The target is an OCP N-terminal domain-containing protein from Cyanobacteriota, possibly a single domain of it, and the binder is a 124-residue nanobody.

Target sequence: MTFATDERTKQAVEQFRGFDVDTQLALLWFGYLDIKDKLIPANQTSAQDTAAALYDQIQAKSKEEQLQAQRDIASRADTDISRAYTALSSSAKLDVWLRLARGMENNTIIPMPSDYKLPENTKGFVDTIKSLEFEQRVDFTRSVVMEMGAK

Starting design: QVQLVESGGGSVQAGGSLRLSCAASGSISSFKAVAWFRQAPGKGREGVAVIGGGSNYVDAVKGRFTISQDNAKNTLYLQMNSLKPEDTAMYYCAATDEEPENPQILLKSDFYYWGQGTQVTVSS

Predicted starting complex, target first:
């Protein structure tokens, strides 16, 4: 299932699915950085209670365990955190990743290493994603994070 | 049948102020959210400010713009202070009578009623 309805956004979703887990996490982070200044809460800054609770469980872990929790969600591993993620609505799944990205910015979640470099095989994807309009990038993100979490 | 009509646009020098108005044909207090979007030449229409349980703003305008509404007059306002050339755009009033699908992100696709736009031009 995907929220992407146009061909370029669908192509980006297919390309994303082919990357390894750590590359996927990095692409989510850099994607957030590209659009964060345009993110406006549509109502009072309300978080879905279940998304907030899952984020709090991840935040309470050590930095290394926080990264492993993200890997487990993205790789669909059968862990308590990954199963809890699967139970969330699509909107709550997106909310979890927004909270994680904001946490990475303020160091409450393990940040991206300062010397990280994207693999060369992501160049075509990056070109595609940067050609998308803001709401297409949101739809891309909704589509890929909806598929994460334990089977 | 809801009509939204913007006014108050114009040309102003950088540092100046403008107040945009959006008159609604129906009761503005009945909407779930009301918002201002803007579109600069060659760019997509992007969110500026919204009222939907509280007021929220895009980072580029925080501290300079104020969204407000007068329910007795069925009018939405955008007070724009300390204007910059990058604020040059067509400004659109928008409203919706349904809850946003993703309340964490202001999306133009969640808004069903739109005005025709009013041009704001800020010269350096």
């Amino acid at each position: 299932m995907t929220f992407a309805t146009d061909e370029r956004t669908k192509q980006a979703v297919e390309q994303f699915r082919g990357f390894d887990v750590d590359t996927q996490l990095a692409l989510l982070w850099f994607g957030y950085l590209d659009i964060k200044d345009k993110l406006i809460p549509a109502n009072q800054t309300s978080a879905q209670d279940t998304a907030a609770a899952l984020y709090d469980q991840i935040q309470a872990k050590s930095k290394e365990e926080q990264l492993q929790a993200q890997r487990d969600i993205a790789s669909r591993a059968d862990t308590d955190i990954s199963r809890a993620y699967t139970a969330l609505s699509s909107s709550a799944k997106l909310d979890v990743w927004l909270r994680l990205a904001r946490g990475m910015e303020n160091n409450t979640i393990i940040p991206m290493p300062s010397d990280y470099k994207l693999p060369e095989n992501t160049k075509g994807f990056v070109d595609t994603i940067k050609s998308l309009e803001f709401e297409q990038r949101v739809d891309f993100t909704r589509s890929v994070v909806m598929e994460m979490g334990a089977k | 049948q809801v009509q939204l009509v913007e006014s108050g646009g114009g040309s102003v020098q950088a540092g100046g102020s403008l107040r945009l108005s959006c008159a609604a044909s129906g009761s503005i207090s009945s909407f779930k959210a009301v918002a201002w979007f803007r579109q600069a030449p060659g760019k997509g229409r992007e969110g500026v400010a919204v009222i939907g349980g509280g007021s929220n703003y895009v980072d580029a305008v925080k501290g300079r713009f104020t969204i407000s509404q007068d329910n007795a007059k069925n009018t939405l306002y955008l007070q724009m202070n300390s204007l910059k050339p990058e604020d040059t755009a067509m400004y659109y009033c928008a409203a919706t009578d349904e809850e946003p699908e993703n309340p964490q992100i202001l999306l133009k696709s969640d808004f069903y009623y739109w005005g025709q736009g009013t041009q704001v031009t800020v010269s350096s």

Numbering runs sequentially along each chain, without an antibody scheme. Structures and binding effects alike are computed, not measured.

The binder leans mainly on CDR3. Its I105 rests against target L39, L98, F134 and V138, while its P103 and L106 form backbone hydrogen bonds with the target's 39–43 loop. CDR2 sits beside that loop, and binder E46 and E101 form salt bridges with target K38 and R142. Each mutant is compared with the parent, the best design so far.

## Mutant 1

Binder V58 grazes target D37, K38 and I40, P103 bonds to A42, and K108 contacts E135. Does swapping V to I at position 58, P to G at 103 and K to R at 108 raise predicted binding?

It doesn't; it lowers it. I58 meets target I40 and G103 adds a backbone bond to N43, but R108 loses the packing on E135. No swap can be singled out.

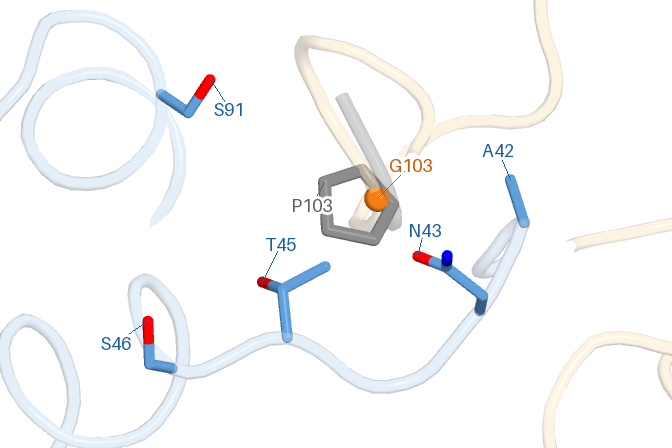
P to G at 103 near target A42 and N43, with the old side chain gray, the new one orange and target residues blue. Dashes in these pictures mark polar contacts in a single prediction; the text counts only contacts that most of the models share.

## Mutant 2

Binder G52 skims target residues 42–44, and I105 occupies the hydrophobic patch. Do G to E at position 52 and I to F at 105 make the modelled association less stable?

No, it becomes more stable, and this is the new parent. The pose shifts: F105 trades target F134 for L94, and binder E101 and N102 gain hydrogen bonds to S91. Since E52 only brushes N43, the aromatic ring filling the patch is the likelier cause.

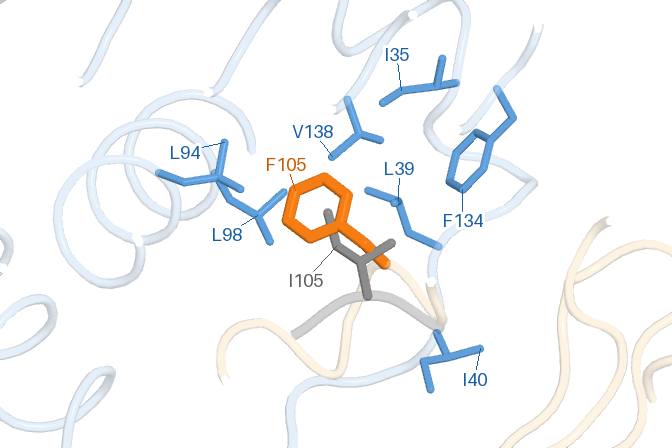
I to F at 105 among target L39, L94, L98, F134 and V138.

## Mutant 3

Binder D97 has no steady partner, while Q104 hydrogen-bonds to target I40, Q48 and D95. Is binding predicted to be better with D to Y at position 97 and Q to L at 104?

No, far worse. Y97 finds no partner either. L104 lies against target D95 and L98 but cannot make glutamine's side-chain bonds, and binder D59 loses its hold on D37. Either swap could be responsible.

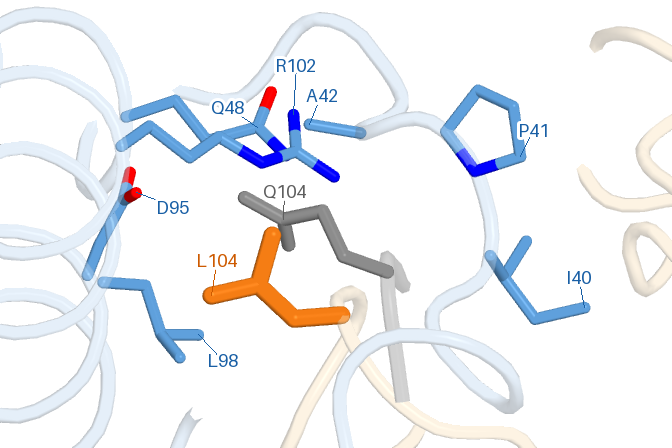
Q to L at 104 near target Q48, D95 and L98.

## Mutant 4

Binder Q104 bonds to target Q48 and D95, and F105 nestles against L39, L94, L98 and V138. Do Q to R at position 104 and F to D at 105 leave predicted binding better or worse?

Far worse. The mutant has no reliable placement, so its contacts cannot be read. Burying a carboxylate among hydrophobic side chains is a plausible cause, though R104 may contribute.

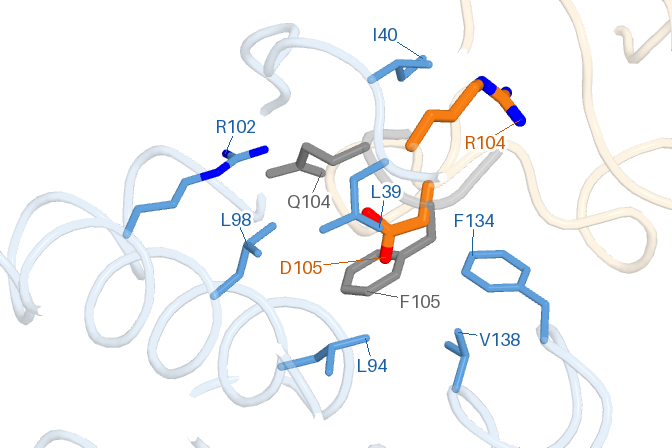
Q to R at 104 and F to D at 105, laid onto the parent's pose near target L39, L94, L98 and V138.

## Mutant 5

Binder N56 rests on target I40 and P41, and E99 lightly touches Q44 and T45. Are N to G at position 56 and E to D at 99 positive, negative or null for predicted affinity?

Negative, most likely. G56 only grazes target I40, D99 has no steady contact, and hydrogen bonds to S91 disappear. The shorter residues probably leave the target loop less supported.

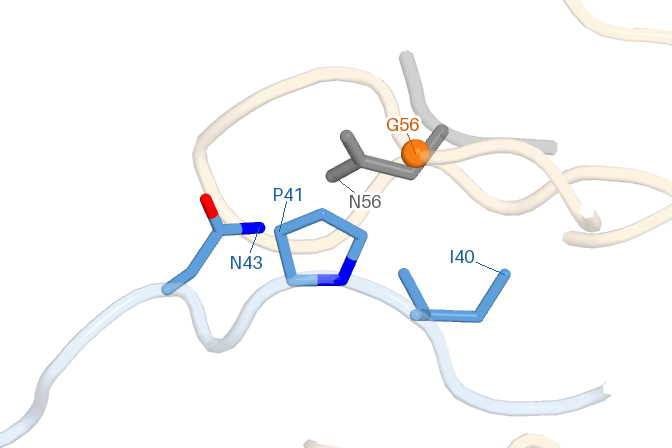
N to G at 56 beside target I40, P41 and N43.

## Mutant 6

Binder V58 touches target K38, while N102 bonds to S91 and rests on L94. Do V to Y at position 58 and N to S at 102 raise computed binding?

They don't; they lower it sharply. Y58 still meets target K38, but S102 leaves S91 for R142, and binder E101 also releases S91. Losing that anchor may explain the drop.

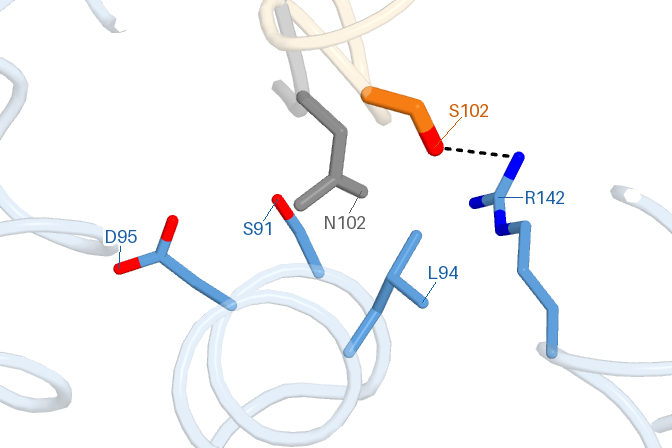
N to S at 102 near target S91, L94 and R142.

## Mutant 7

Binder D59 contacts target D37, P103 rests on T45, and L106 on I40. Do D to E at position 59, P to G at 103 and L to W at 106 make the predicted association less stable?

No, it becomes more stable, and all three swaps carry forward. In a shifted pose, W106 lies on target A42 and bonds to the I40 backbone, while binder E52 engages N43. E59 stays at D37, and G103 makes little contact. A closer fit along the target loop may outweigh the lost salt bridge to K38. G103 was also in mutant 1, so it is no guarantee alone.

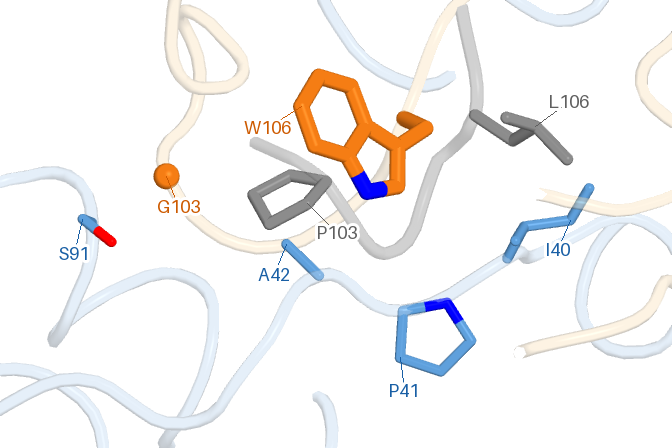
P to G at 103 and L to W at 106 near target I40, P41 and A42, with the old binder laid onto the new pose.

## Mutant 8

Binder F105 touches target L39, L94 and L98, L107 covers F134, E135 and V138, and S109 hydrogen-bonds to E135. Is modelled binding better with F to W at position 105, L to G at 107 and S to I at 109?

No, far worse. W105 stays in the patch, but G107 gives up nearly all of leucine's contact, and I109 no longer bonds to target E135. Weakening the grip on this helix is the likely cost.

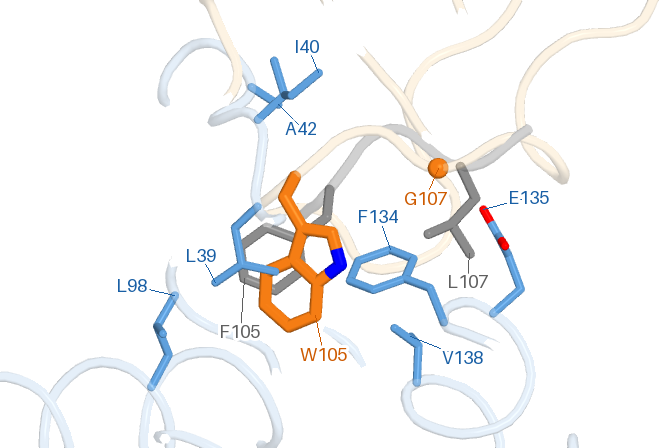
F to W at 105 and L to G at 107 near target L39, F134, E135 and V138.

## Mutant 9

Binder N102 contacts target S91 and R142, while Q104 bonds to A42, Q48 and S91. Do N to T at position 102 and Q to L at 104 leave predicted binding better or worse?

Better, and this becomes the parent. T102 preserves asparagine's contacts. L104 keeps the backbone bond to target A42 and fits against Q48, L94 and D95, while binder E101 settles onto R142. The same leucine was in mutant 3, so its value may depend on the pose or the accompanying swap.

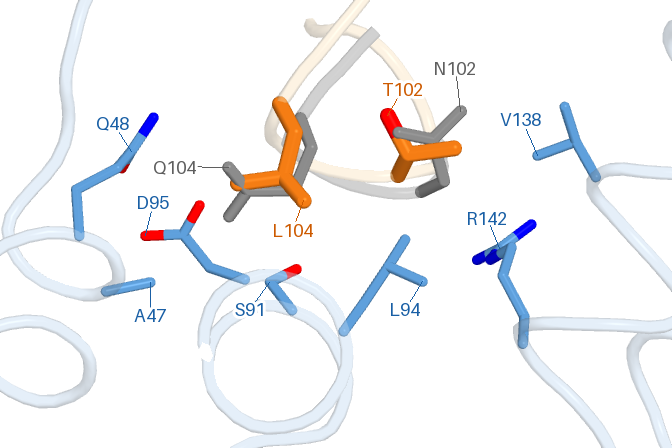
Q to L at 104 and N to T at 102 near target Q48, S91, L94, D95 and R142.

## Mutant 10

Binder E52 hydrogen-bonds to target N43, and L107 covers F134, E135 and V138. Are E to A at position 52 and L to H at 107 positive, negative or null for computed affinity?

Strongly negative, most likely. A52 holds target N43 through its backbone alone, and the more polar H107 loses F134. Both losses probably matter.

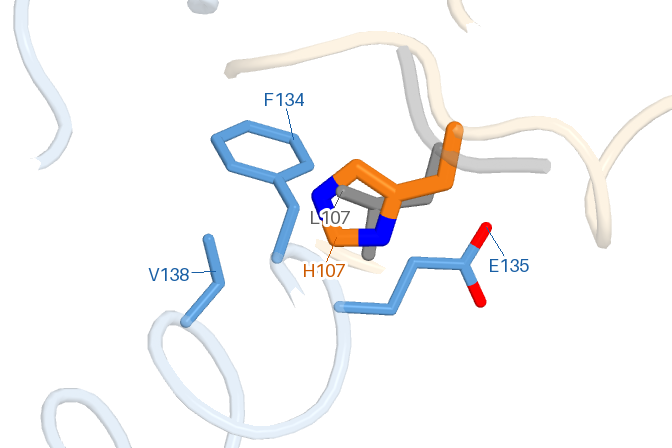
L to H at 107 against target F134, E135 and V138.

## Mutant 11

Binder F105 touches target L39, L94 and V138, with L107 alongside on F134, E135 and V138. Do F to V at position 105 and L to Y at 107 raise predicted binding?

They don't; they lower it. Y107 adds hydrogen bonds to target E135 and D139, but V105 reaches only L39 and I40, and binder E59 leaves D37. The new bonds apparently cannot make up for an underfilled patch.

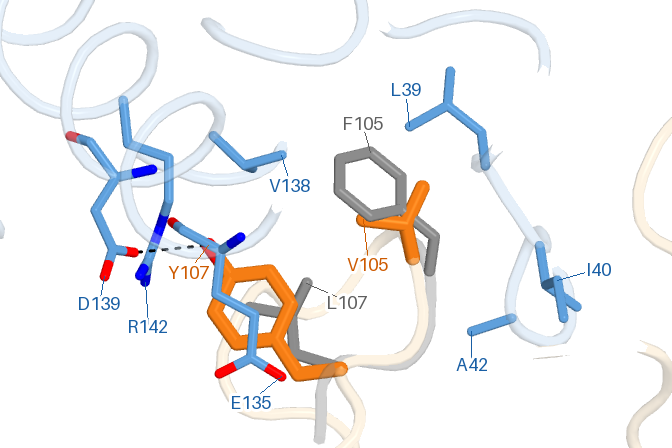
L to Y at 107 and F to V at 105 near target L39, I40, E135 and D139.

## Mutant 12

Binder T102 contacts target S91 and R142, while F105 and L107 share V138. Does T to F at position 102, together with F to V at 105 and L to Y at 107, make the modelled association less stable?

Yes, much less stable. F102 lies against target L94, V138 and R142 but loses the bond to S91. V105 again retreats to L39 and I40, and Y107 misses D139. Only position 102 differs from mutant 11, suggesting that a bulky ring there deepens the loss.

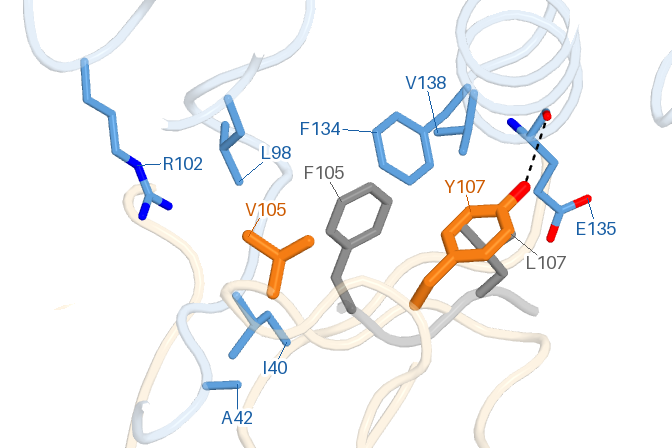
F to V at 105 and L to Y at 107 near target I40, F134, E135 and V138.

## Mutant 13

Binder Y57 skims target L39 and I40, T102 contacts S91 and R142, and K108 skims E133 and E135. Is binding expected to be better with Y to L at position 57, T to P at 102 and K to N at 108?

No, far worse. P102 makes backbone bonds to target S91 and R142, while L57 and N108 touch little. Binder N56 loses P41, and E52 loosens from N43. Proline may reshape CDR3, or losing tyrosine may unsettle CDR2.

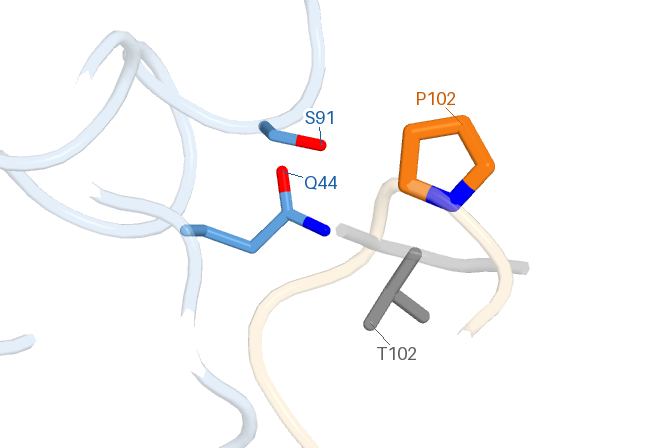
T to P at 102 near target Q44 and S91, with the old binder laid onto the new pose.

## Mutant 14

Binder E59 sits against the like-charged target D37, and T102 contacts S91 and R142. Do E to N at position 59 and T to G at 102 leave computed binding better or worse?

Worse. N59 replaces the repulsion with a hydrogen bond, and G102 keeps the backbone bond to target S91. However, binder positions 101 and 102 both lose their packing on R142, and the salt bridge goes too. Threonine may help brace this turn.

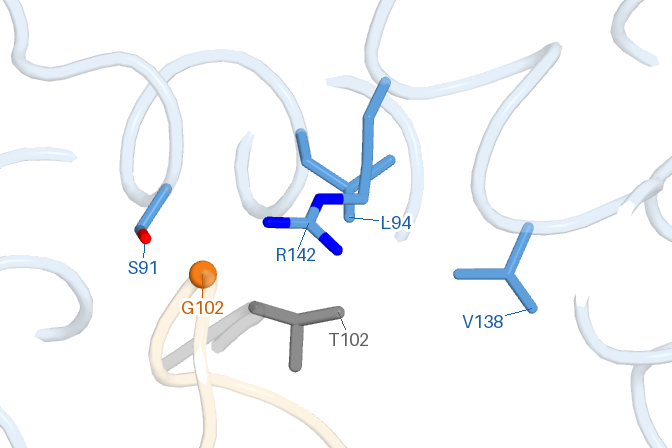
T to G at 102 near target S91 and R142.

## Mutant 15

Binder E59 contacts target D37, and E101 forms the salt bridge with R142. Are E to H at position 59 and E to T at 101 positive, negative or null for predicted affinity?

Null, most likely, so the parent stays. Both backbone bonds survive, while the repulsion and the salt bridge vanish. These effects may cancel, or neither charge may matter much.

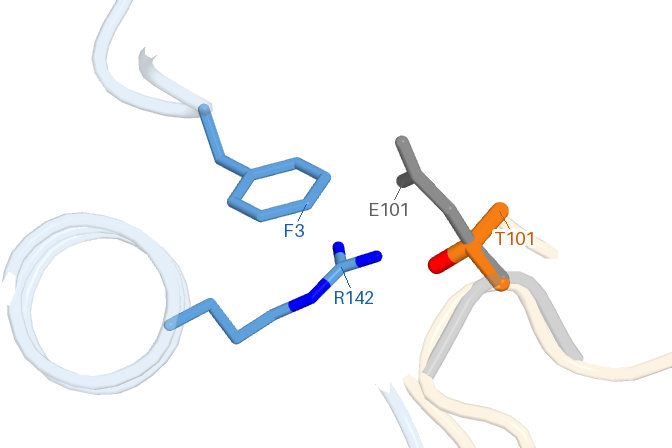
E to T at 101 near target F3 and R142.

## Mutant 16

Binder F105 touches target L39, L94 and V138, while W106 holds I40 and A42. Do F to L at position 105 and W to L at 106 raise modelled binding?

They don't; they lower it. L105 moves onto target residues 40–42 and takes over the backbone bond to I40, while L106 merely rests on I40. Binder N56 loses P41. Without its two aromatic rings, CDR3 seems to slip out of register.

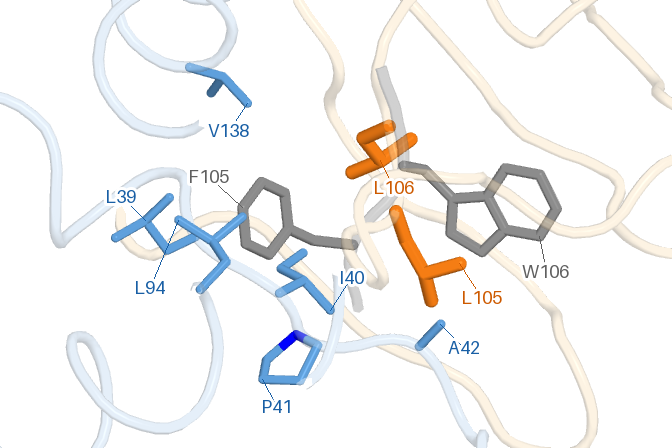
F to L at 105 and W to L at 106 near target L39, I40, P41 and A42.

## Mutant 17

Binder T102 contacts target S91 and R142, and F105 sits among L39, L94 and V138. Do T to V at position 102 and F to K at 105 make the predicted association less stable?

Yes, much less stable. V102 keeps threonine's contacts and adds target L94, whereas K105 touches L39 and L98 but loses L94 and V138. A charge in this hydrophobic patch is the likelier problem, as in mutant 4.

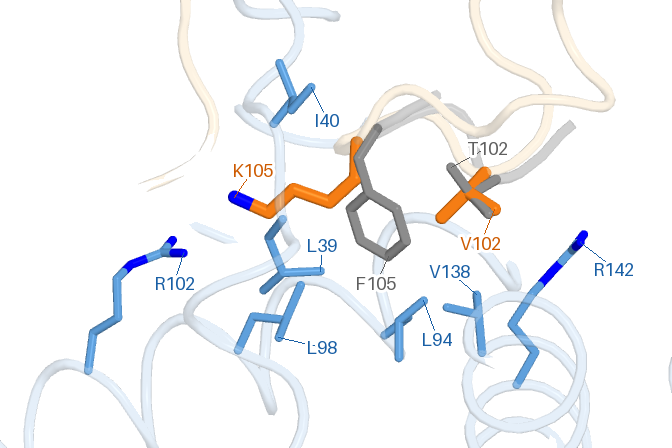
F to K at 105 and T to V at 102 near target L39, L94, L98 and R142.

## Mutant 18

Binder V58 rests on target K38 and I40, T102 on R142, and F105 on L39, L94 and V138. Is computed binding better with V to A at position 58, T to N at 102 and F to I at 105?

No, worse. A58 loses target K38 and I105 reaches only L39. N102 keeps threonine's contacts, although binder E101 loosens from R142. Reduced hydrophobic packing is a plausible cause.

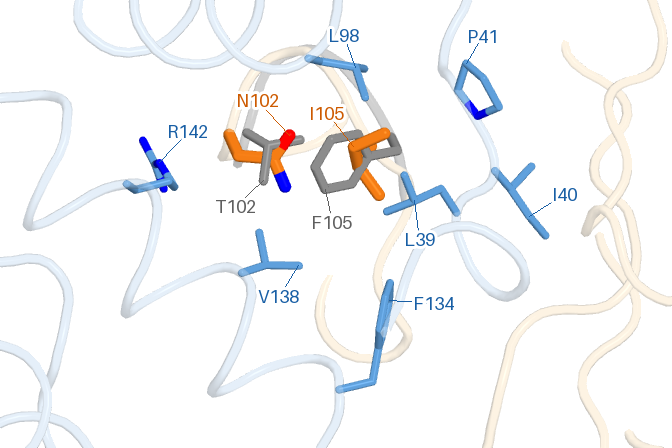
F to I at 105 and T to N at 102 near target L39, V138 and R142.

## What the target wants

The best design is mutant 9, predicted to bind far better than the start, with a confidently modelled interface. It carries E52, E59, T102, G103, L104, F105 and W106.

Final design: QVQLVESGGGSVQAGGSLRLSCAASGSISSFKAVAWFRQAPGKGREGVAVIEGGSNYVEAVKGRFTISQDNAKNTLYLQMNSLKPEDTAMYYCAATDEEPETGLFWLKSDFYYWGQGTQVTVSS

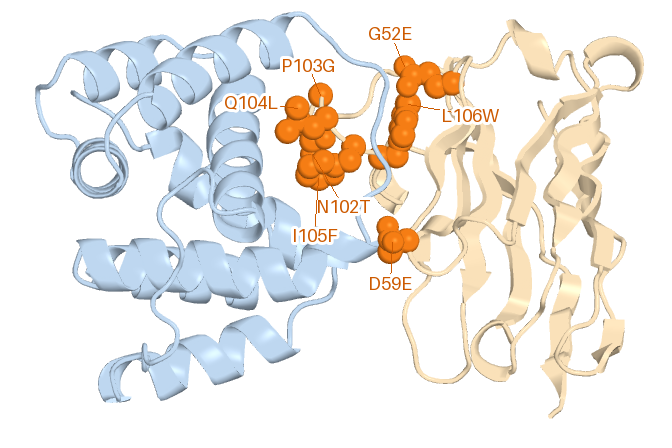
The final complex, with the target pale blue, the binder pale orange and side chains that differ from the start as orange spheres.

Because the swaps come in groups, individual preferences are inferences. The predictions favor a hydrophobic CDR3 core: phenylalanine at 105 against target L39, L94 and V138, leucine at 107 on F134 and V138, and, in this pose, leucine at 104 and tryptophan at 106, whose backbones bond to A42 and I40.

Around that core, they favor polar partners: binder E52 for target N43, N56 for P41, and S109 for E135. Position 102 suits a compact side chain such as threonine, which touches R142 while its backbone holds S91. The charges at binder positions 59 and 101 appear dispensable when replaced together.

The predictions argue against a charge or a smaller side chain at binder position 105, glycine or histidine at 107, and glycine or a bulky ring at 102. Extra hydrogen bonds at the rim do not appear to repay lost packing in the core.